# Nanobody variants against a Clostridium putative Se/S carrier protein-like domain-containing protein

Target sequence: MKFKYLVVLVSNNHSTLLYKNLLRKGCEIDLISAPSNISRGCAKAIRFNESDTAIVVQEIKNNKIIVKGIYRIVNENNSISYVPV

Starting nanobody (both chains are numbered sequentially): EVQLLESGGGEVQPGGSLRLSCAASGFTFSDYWMSWYRQAPGKQREWVSIIFTDGSTGYAESVKGRFTISRDNAKNTLYLQMSSLRAEDTAVYYCARSRLSVTLGQLSLAPDYWGQGTLVTVKP

Folding the sequences together gives this model.
Amino acid sequence: MKFKYLVVLVSNNHSTLLYKNLLRKGCEIDLISAPSNISRGCAKAIRFNESDTAIVVQEIKNNKIIVKGIYRIVNENNSISYVPV
Amino acid sequence: EVQLLESGGGEVQPGGSLRLSCAASGFTFSDYWMSWYRQAPGKQREWVSIIFTDGSTGYAESVKGRFTISRDNAKNTLYLQMSSLRAEDTAVYYCARSRLSVTLGQLSLAPDYWGQGTLVTVKP
């Protein structure tokens, strides 16, 4: 199963909090460094599957996490790119 | 133009079942997330269920185990199979086309189109 979305948070504290909470909820997620062309700094981002989207949205809201951006992951012929949603 | 038309509502006894349908037109149905919402009299509209393009689903806690969302991409139709119905399920049920949205740093599942609704009444 491939990750379909990347959410970039405004801070690493928000990224860590969201990551822990999503793991606790049983989501299949990945914590990565945001690509430099998406984020001004060394921000962390979370990749998640389409099926976990409702949980991700709810956890962001419940924890008052501020989102910098949301991207769809496009995987074509061994190349990964990120397209704003 | 995007159109969503719900049908299948009606009156049922507690414990009964109904199947709602939503006929979609005006867009490539298989490319979009589809959802059901409901609004009981005097209440805010609330999310019920969502089905994603890969066929995976999500449910509000109040309906888990009793409701099943499905889609038939060949017929451009969204379904909601409701069983073990309770009086609290009485509401107008709405079909919606949903997407991710970020506004002012907040992420949401924001429907961009709604149907007209179909009434489900669970009689005591």
């Amino acid at each position: 199963m491939k990750f379909k979305y990347l959410v970039v948070l405004v801070s690493n504290n928000h990224s860590t909090l969201l990551y822990k909470n999503l793991l606790r909820k049983g989501c299949e997620i990945d914590l990565i460094s945001a690509p430099s062309n998406i984020s001004r700094g060394c921000a962390k981002a979370i990749r998640f599957n389409e099926s976990d989207t409702a949980i991700v949205v709810q956890e962001i809201k419940n924890n008052k996490i501020i989102v910098k951006g949301i991207y769809r992951i496009v995987n074509e012929n061994n190349s990964i790119s990120y397209v704003p949603v | 133009e995007v159109q969503l038309l719900e049908s299948g509502g009606g009156e049922v006894q507690p414990g009964g079942s109904l199947r709602l349908s939503c006929a979609a037109s005006g867009f490539t149905f298989s490319d979009y997330w589809m959802s059901w919402y409901r609004q009981a009299p005097g209440k805010q509209r609330e999310w019920v269920s969502i089905i994603f393009t890969d066929g995976s689903t999500g449910y509000a806690e109040s309906v888990k185990g009793r409701f099943t969302i499905s889609r038939d991409n060949a017929k451009n139709t969204l379904y909601l199979q409701m069983s073990s119905l309770r009086a609290e399920d009485t509401a107008v049920y709405y079909c919606a086309r949903s997407r991710l949205s970020v506004t002012l740093g907040q992420l949401s599942l924001a429907p961009d189109y709604w149907g007209q609704g179909t009434l489900v009444t669970v009689k005591p």

None of these binders has been made or tested, so all structures and binding effects are computed predictions.

## Candidate 1

Is the effect on affinity of W to S at binder position 33, together with L to S at position 107, positive, negative or null?

Prediction: Strongly negative. In the starting design, W33 in CDR1 lies against target Y5, E50 and T53 and hydrogen-bonds to E50, while L107 in CDR3 meets target V57, I60 and I70. The double serine variant cannot be placed reliably. Lost nonpolar bulk is a likely cause, though the two effects cannot be separated. The starting design remains the template, the best design so far.

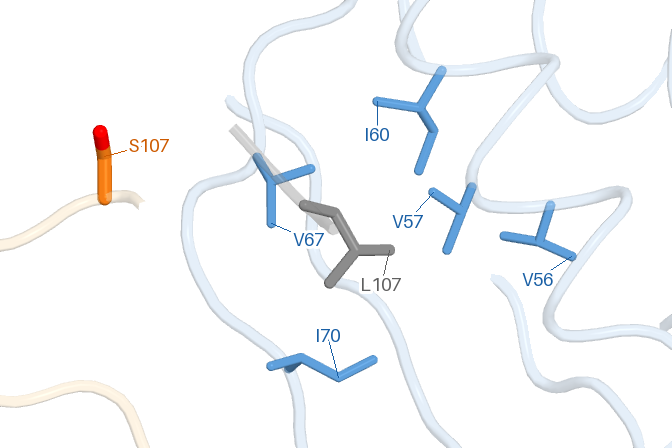
L to S at position 107, laid onto the earlier pose, with the old side chain gray, the new one orange and target V56, V57, I60, V67 and I70 blue. Throughout, dashed lines are the polar contacts of just the one model drawn; the discussion ignores those that don't recur across predictions.

## Candidate 2

How does V to E at position 102 rate as a change to binding?

Prediction: Harmful, most likely. V102 in CDR3 rests on target V67 and I70, and glutamate leaves the binding mode uncertain. These nonpolar residues probably offer a carboxylate nothing to replace its surrounding water. The template keeps valine.

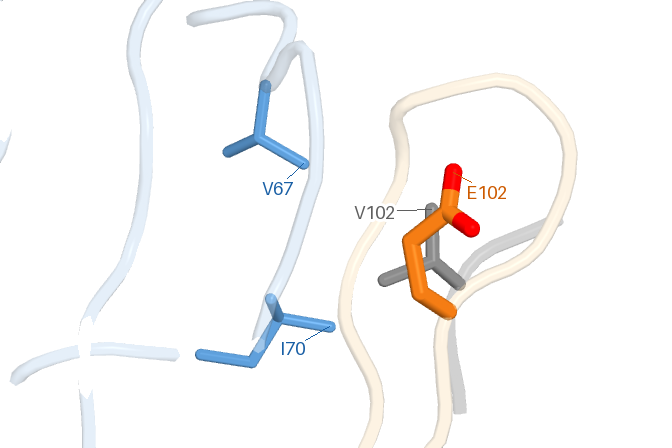
V to E at position 102, with target V67 and I70.

## Candidate 3

Where does a variant with S to L at position 56 and G to V at position 105 rank against the template?

Prediction: Far below it. S56 in CDR2 touches target S51, and G105 in CDR3 forms a backbone-to-backbone hydrogen bond with target V67. With both enlarged, no dependable complex emerges. Crowding at either site could be responsible, and neither change is kept.

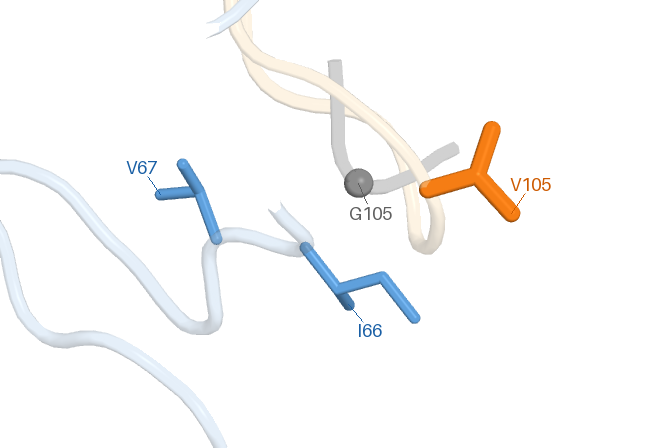
G to V at position 105, with target I66 and V67.

## Candidate 4

Does W to F at position 33 tighten or loosen the modelled complex?

Prediction: Neither; it holds about as well. Phenylalanine still lies against target Y5 and E50, but gives up the contact with target T53 and the hydrogen bond to E50. This suggests that a large nonpolar ring matters more here than that bond. The template retains W33.

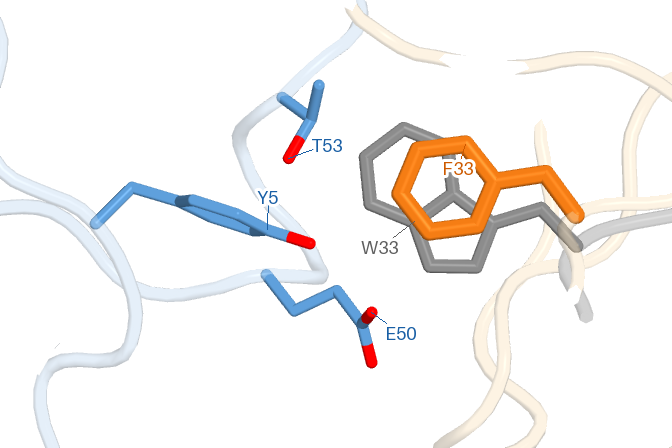
W to F at position 33, with target Y5, E50 and T53.

## Candidate 5

What happens to binding with G to I at position 105?

Prediction: Binding decreases sharply. Glycine pairs its backbone with that of target V67, whereas the isoleucine variant finds no convincing position on the target. A branched side chain may hinder the close approach or loop shape that this pairing needs. Glycine stays.

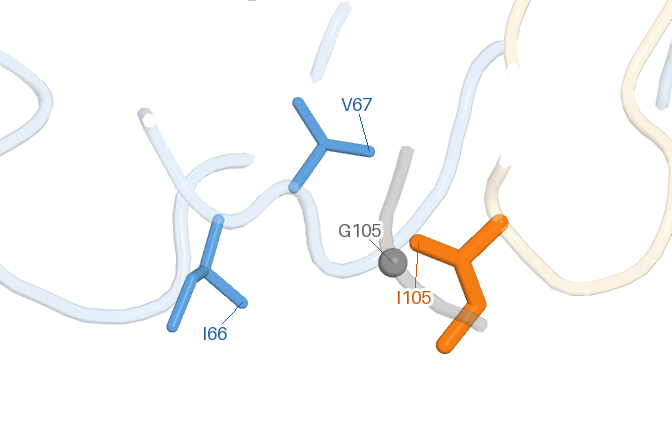
G to I at position 105, with target I66 and V67.

## Candidate 6

Is the effect of G to L at position 105 on affinity positive, negative or null?

Prediction: Strongly negative. The placement is again unreliable, so the backbone bond to target V67 cannot be assessed. Leucine branches farther from the backbone than isoleucine, which points to bulk or lost glycine flexibility more than to the branch point. The template is unchanged.

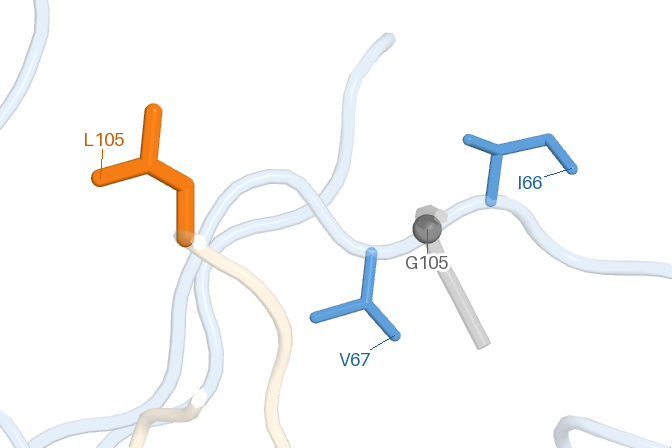
G to L at position 105, laid onto the earlier pose, with target I66 and V67.

## Candidate 7

How does D to S at position 54 rate as a change to binding?

Prediction: Neutral, most likely. D54 in CDR2 puts a negative charge near the equally negative target E50. Serine removes that pairing and hydrogen-bonds to E50 through both backbone and side chain. The contacts look better yet bring no clear gain, perhaps because water screens the charges and competes for the bonds. The template keeps D54.

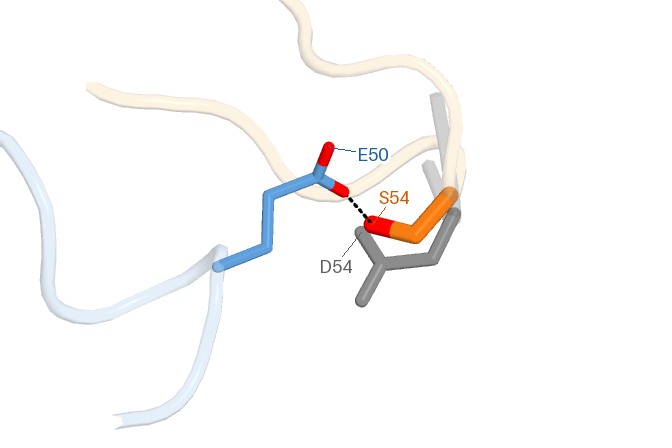
D to S at position 54, with target E50.

## Candidate 8

Where does the variant with S to D at position 108 rank against the template?

Prediction: Above it. S108 in CDR3 only grazes target V57. Aspartate lies against target K61 and forms a salt bridge with it. The gain plausibly comes from adding a pair of opposite charges beside the nonpolar contacts of binder L107. This candidate becomes the template.

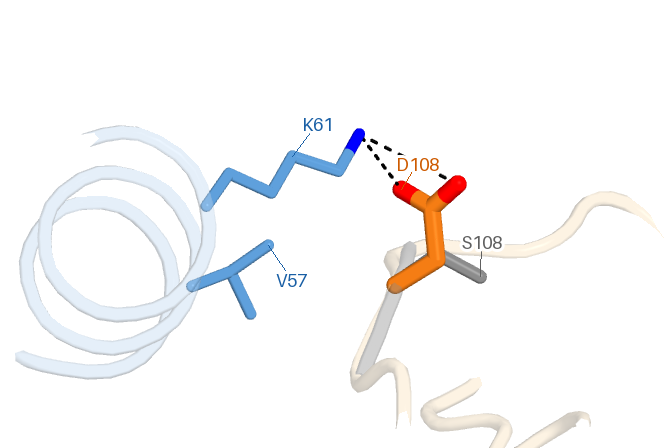
S to D at position 108, with target V57 and K61.

## Candidate 9

Does G to F at position 105 tighten or loosen the modelled complex?

Prediction: It loosens the complex. Phenylalanine preserves the backbone bond to target V67 and adds contact with target I66, so the contacts alone do not explain the loss. Since isoleucine and leucine also fare poorly, the loop may favor a conformation that glycine adopts most easily. G105 stays.

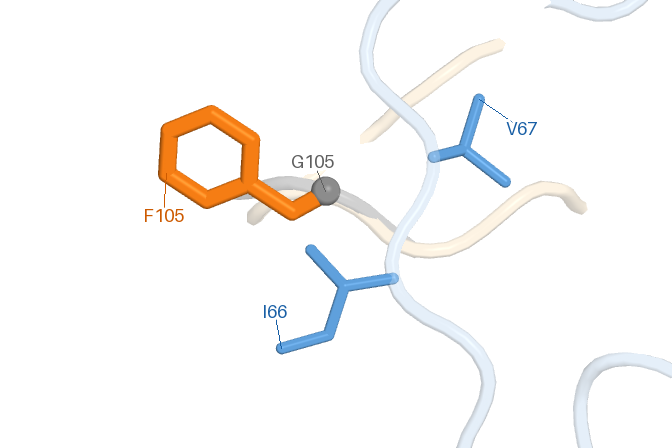
G to F at position 105, with target I66 and V67.

## Candidate 10

What happens to binding with D to G at position 54?

Prediction: Binding stays about the same. In the current template, D54 hydrogen-bonds to target E50 through its backbone. Glycine keeps this bond and removes the like charge. As with serine, relieving the apparent repulsion makes little difference, suggesting that it costs little. The change is not carried forward.

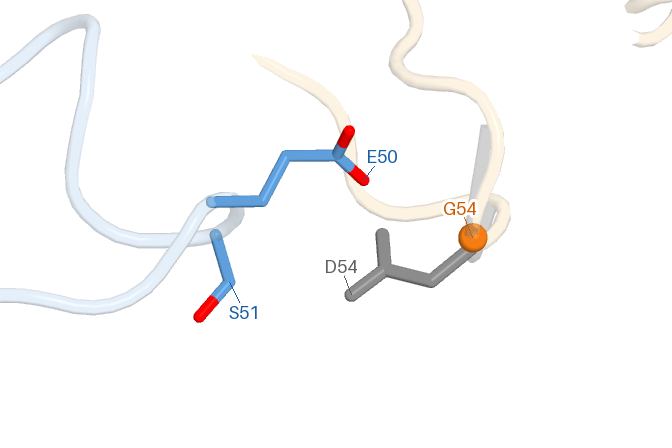
D to G at position 54, with target E50 and S51.

## Candidate 11

Is the effect of L to F at position 109 on affinity positive, negative or null?

Prediction: Positive. L109 in CDR3 sits on A54 and V57 of a target helix, and phenylalanine extends that coverage to target T53. Binder F52 also trades contact with target S51 for A54. The broader ring probably covers the helix face more fully. F109 joins D108 in the template.

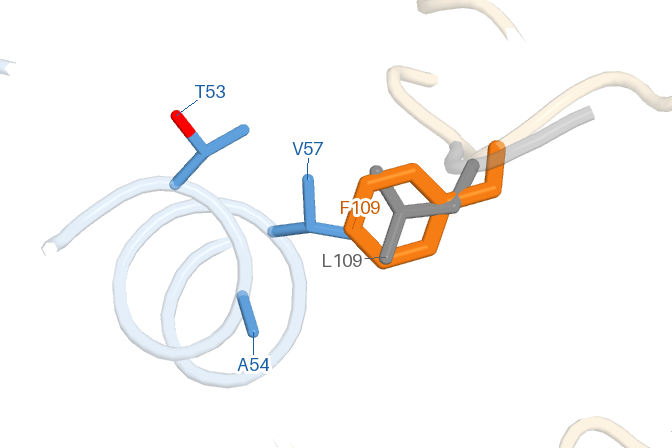
L to F at position 109, with target T53, A54 and V57.

## Candidate 12

How does P to G at position 111 rate as a change to binding?

Prediction: Beneficial, most likely. Neither residue at this CDR3 position makes lasting contact with the target, so direct contacts cannot account for the gain. Removing the rigid proline ring may let the loop settle more comfortably. G111 enters the template.

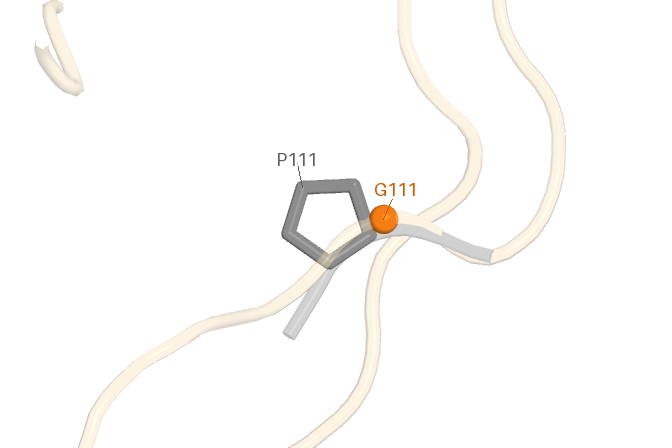
P to G at position 111, with no target residue near enough to be drawn.

## Candidate 13

Where does the variant with G to S at position 58 rank against the template?

Prediction: Far below it. Both residues at this CDR2 position only brush target A54, but with serine, binder S56 loses its contact with target S51. The added side chain may disturb CDR2, although so small a difference in contacts hardly explains so large a drop. The template keeps G58.

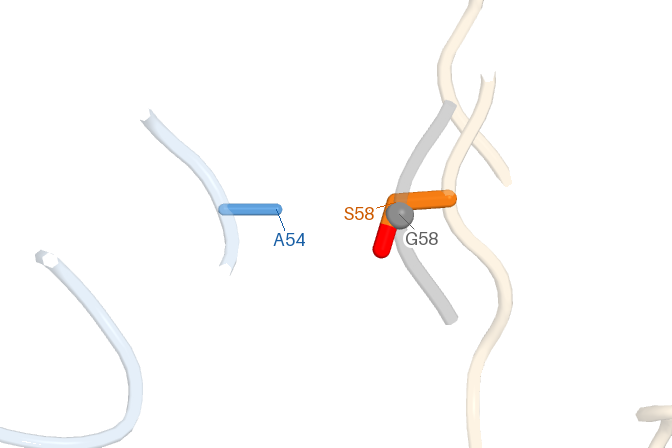
G to S at position 58, with target A54.

## Candidate 14

Does I to P at position 50 tighten or loosen the modelled complex?

Prediction: Neither, to any clear degree. Either residue at this CDR2 position makes only glancing contact with target A54. With proline, binder W47 replaces binder F52 against that alanine, and D108 loses its contact and salt bridge with target K61. The rearrangements may offset one another. The template retains I50.

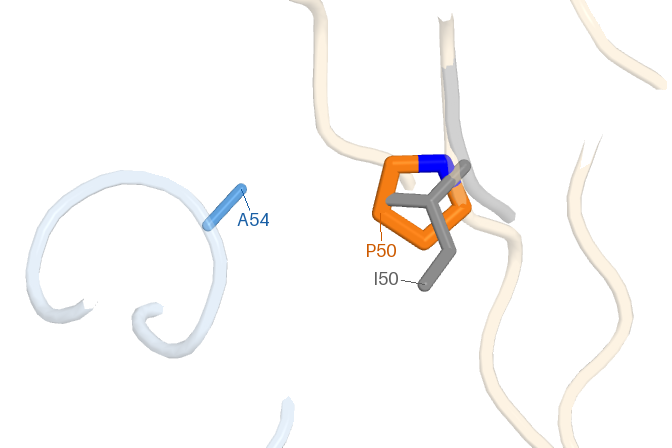
I to P at position 50, with target A54.

## Candidate 15

What happens to binding with W to N at position 33?

Prediction: Binding decreases sharply. Tryptophan covers target Y5, E50 and T53, while asparagine scarcely reaches the last two. Binder D54 also loses its backbone bond to target E50 and touches target S51 instead. A small polar amide apparently cannot supply the surface that tryptophan or phenylalanine offers. W33 stays.

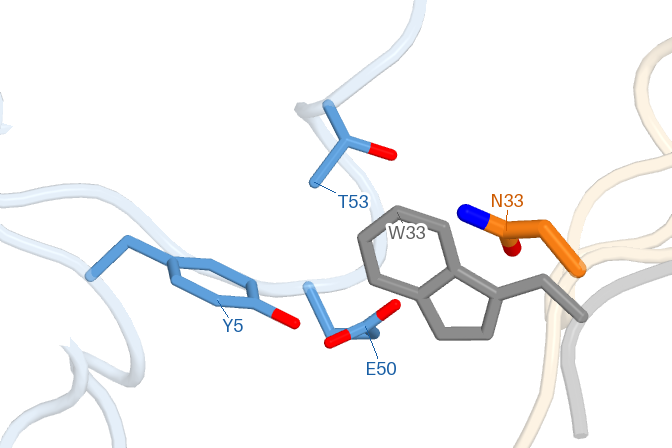
W to N at position 33, with target Y5, E50 and T53.

## Candidate 16

Is the effect of L to I at position 100 on affinity positive, negative or null?

Prediction: Strongly negative. L100 in CDR3 spans target T53 and I70; isoleucine keeps I70 but exchanges T53 for target V85. Although binder L107 gains target V67, binder W33, V102 and F109 lose their packing against target E50, I70 and T53, respectively. The two side chains are equal in size, so branching next to the backbone probably upsets the surrounding fit. The template keeps leucine.

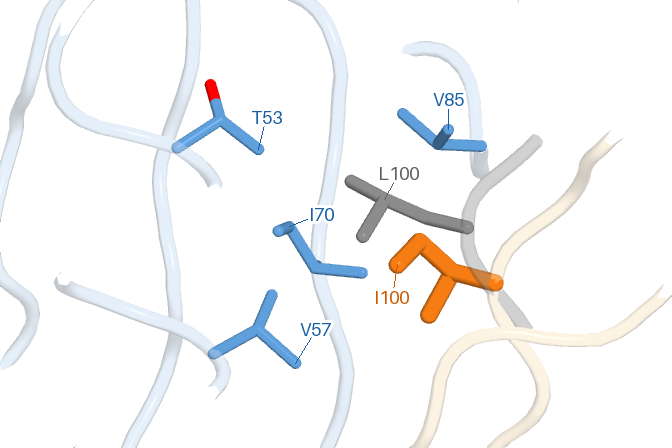
L to I at position 100, with target T53, V57, I70 and V85.

## Candidate 17

How do V to L at position 102 and L to G at position 104 rate as a joint change to binding?

Prediction: Beneficial, most likely. L102 keeps valine's contacts with target V67 and I70 and adds target G69. Position 104 has no persistent target contact before or after. Binder L100 also gains target V85, and L107 gains target V67. Fuller nonpolar packing is a plausible cause, but a more flexible loop could contribute, and neither change is tried alone. Both enter the template.

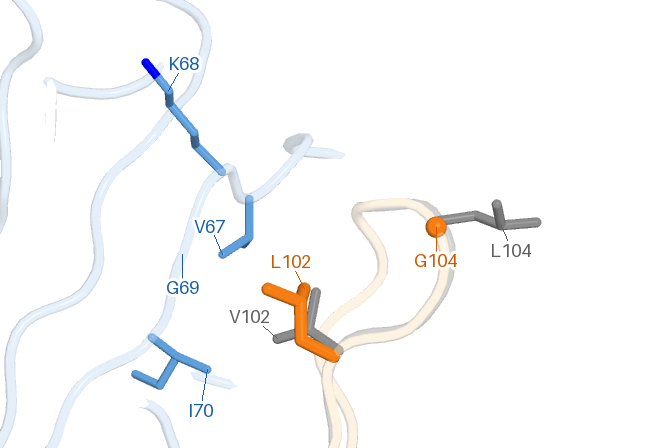
V to L at position 102 and L to G at position 104, with target V67, K68, G69 and I70.

## Candidate 18

Where does a variant with D to G at position 54 and F to N at position 109 rank against the template?

Prediction: Far below it. N109 hydrogen-bonds to target K61 in place of the ring's contacts with target T53, A54 and V57, and G54 hardly reaches target E50. The binder shifts: W33 leaves target E50, bonds to Y5 and touches V85, F52 gains target V57, and W47 loses target Q58. Since G54 alone is neutral on an earlier template, losing the ring is the likelier cause, though it is not isolated. Neither change is kept.

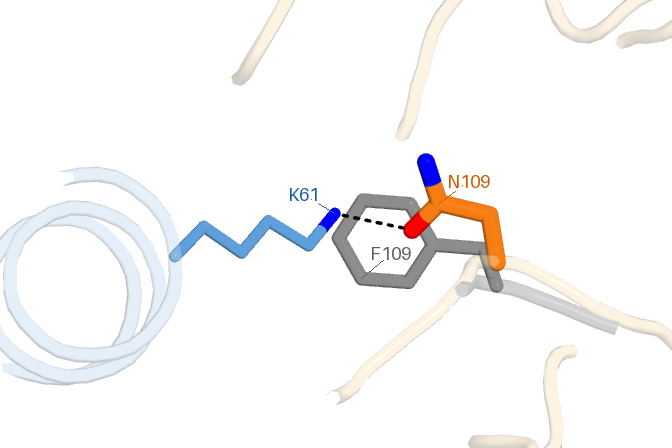
F to N at position 109, with the old binder laid onto the new pose beside target K61.

## Candidate 19

Does W to H at position 33 tighten or loosen the modelled complex?

Prediction: It loosens the complex greatly. Histidine only skims target Y5 and E50 and no longer meets target T53. Binder T53 and D54 lose their hydrogen bonds to target E50, and W47 leaves target Q58, though L100 gains target Y5. Aromatic character alone seems insufficient when the ring is smaller and more polar. The template keeps W33.

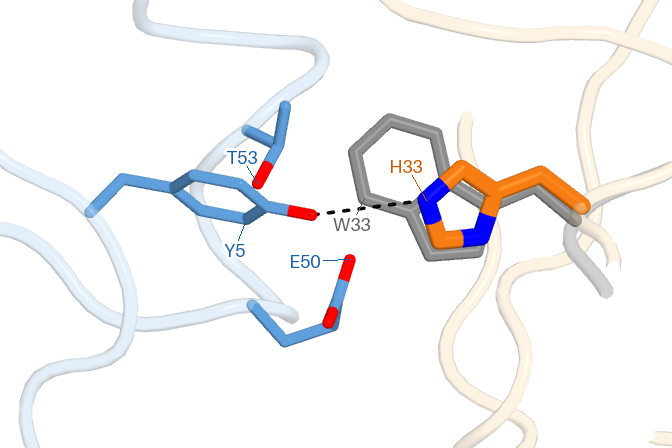
W to H at position 33, with target Y5, E50 and T53.

## Which design ranks highest?

Candidate 17 does, and it is predicted to bind far better than the starting design. Its changes all lie in CDR3: V to L at position 102, L to G at position 104, S to D at position 108, L to F at position 109 and P to G at position 111.

Final sequence: EVQLLESGGGEVQPGGSLRLSCAASGFTFSDYWMSWYRQAPGKQREWVSIIFTDGSTGYAESVKGRFTISRDNAKNTLYLQMSSLRAEDTAVYYCARSRLSLTGGQLDFAGDYWGQGTLVTVKP

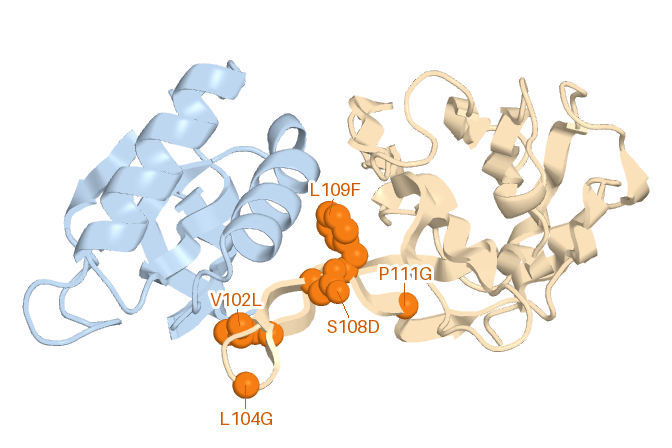
The whole final complex, with the target pale blue, the binder pale orange and side chains that differ from the start as orange spheres.

## What does this target want from a binder?

The predictions favor a nonpolar CDR3 surface of the right shape. Leucines at binder positions 100, 102 and 107 surround target I70, and F109 covers target T53, A54 and V57. Beside them, aspartate at 108 suits target K61, and glycine at 105 pairs with the backbone of target V67. Glycine is also preferred to proline at 111, without any steady contact.

Outside CDR3, they favor a large, mostly nonpolar ring at binder position 33, either tryptophan or phenylalanine, against target Y5 and E50. Binder position 54 is tolerant, accepting aspartate, serine or glycine.

The predictions argue against bulky residues at binder position 105, a negative charge at 102, isoleucine at 100, serine at 58 and smaller polar residues at 33. Small polar residues at 107 and 109 also look unfavorable, though that evidence comes only from paired changes.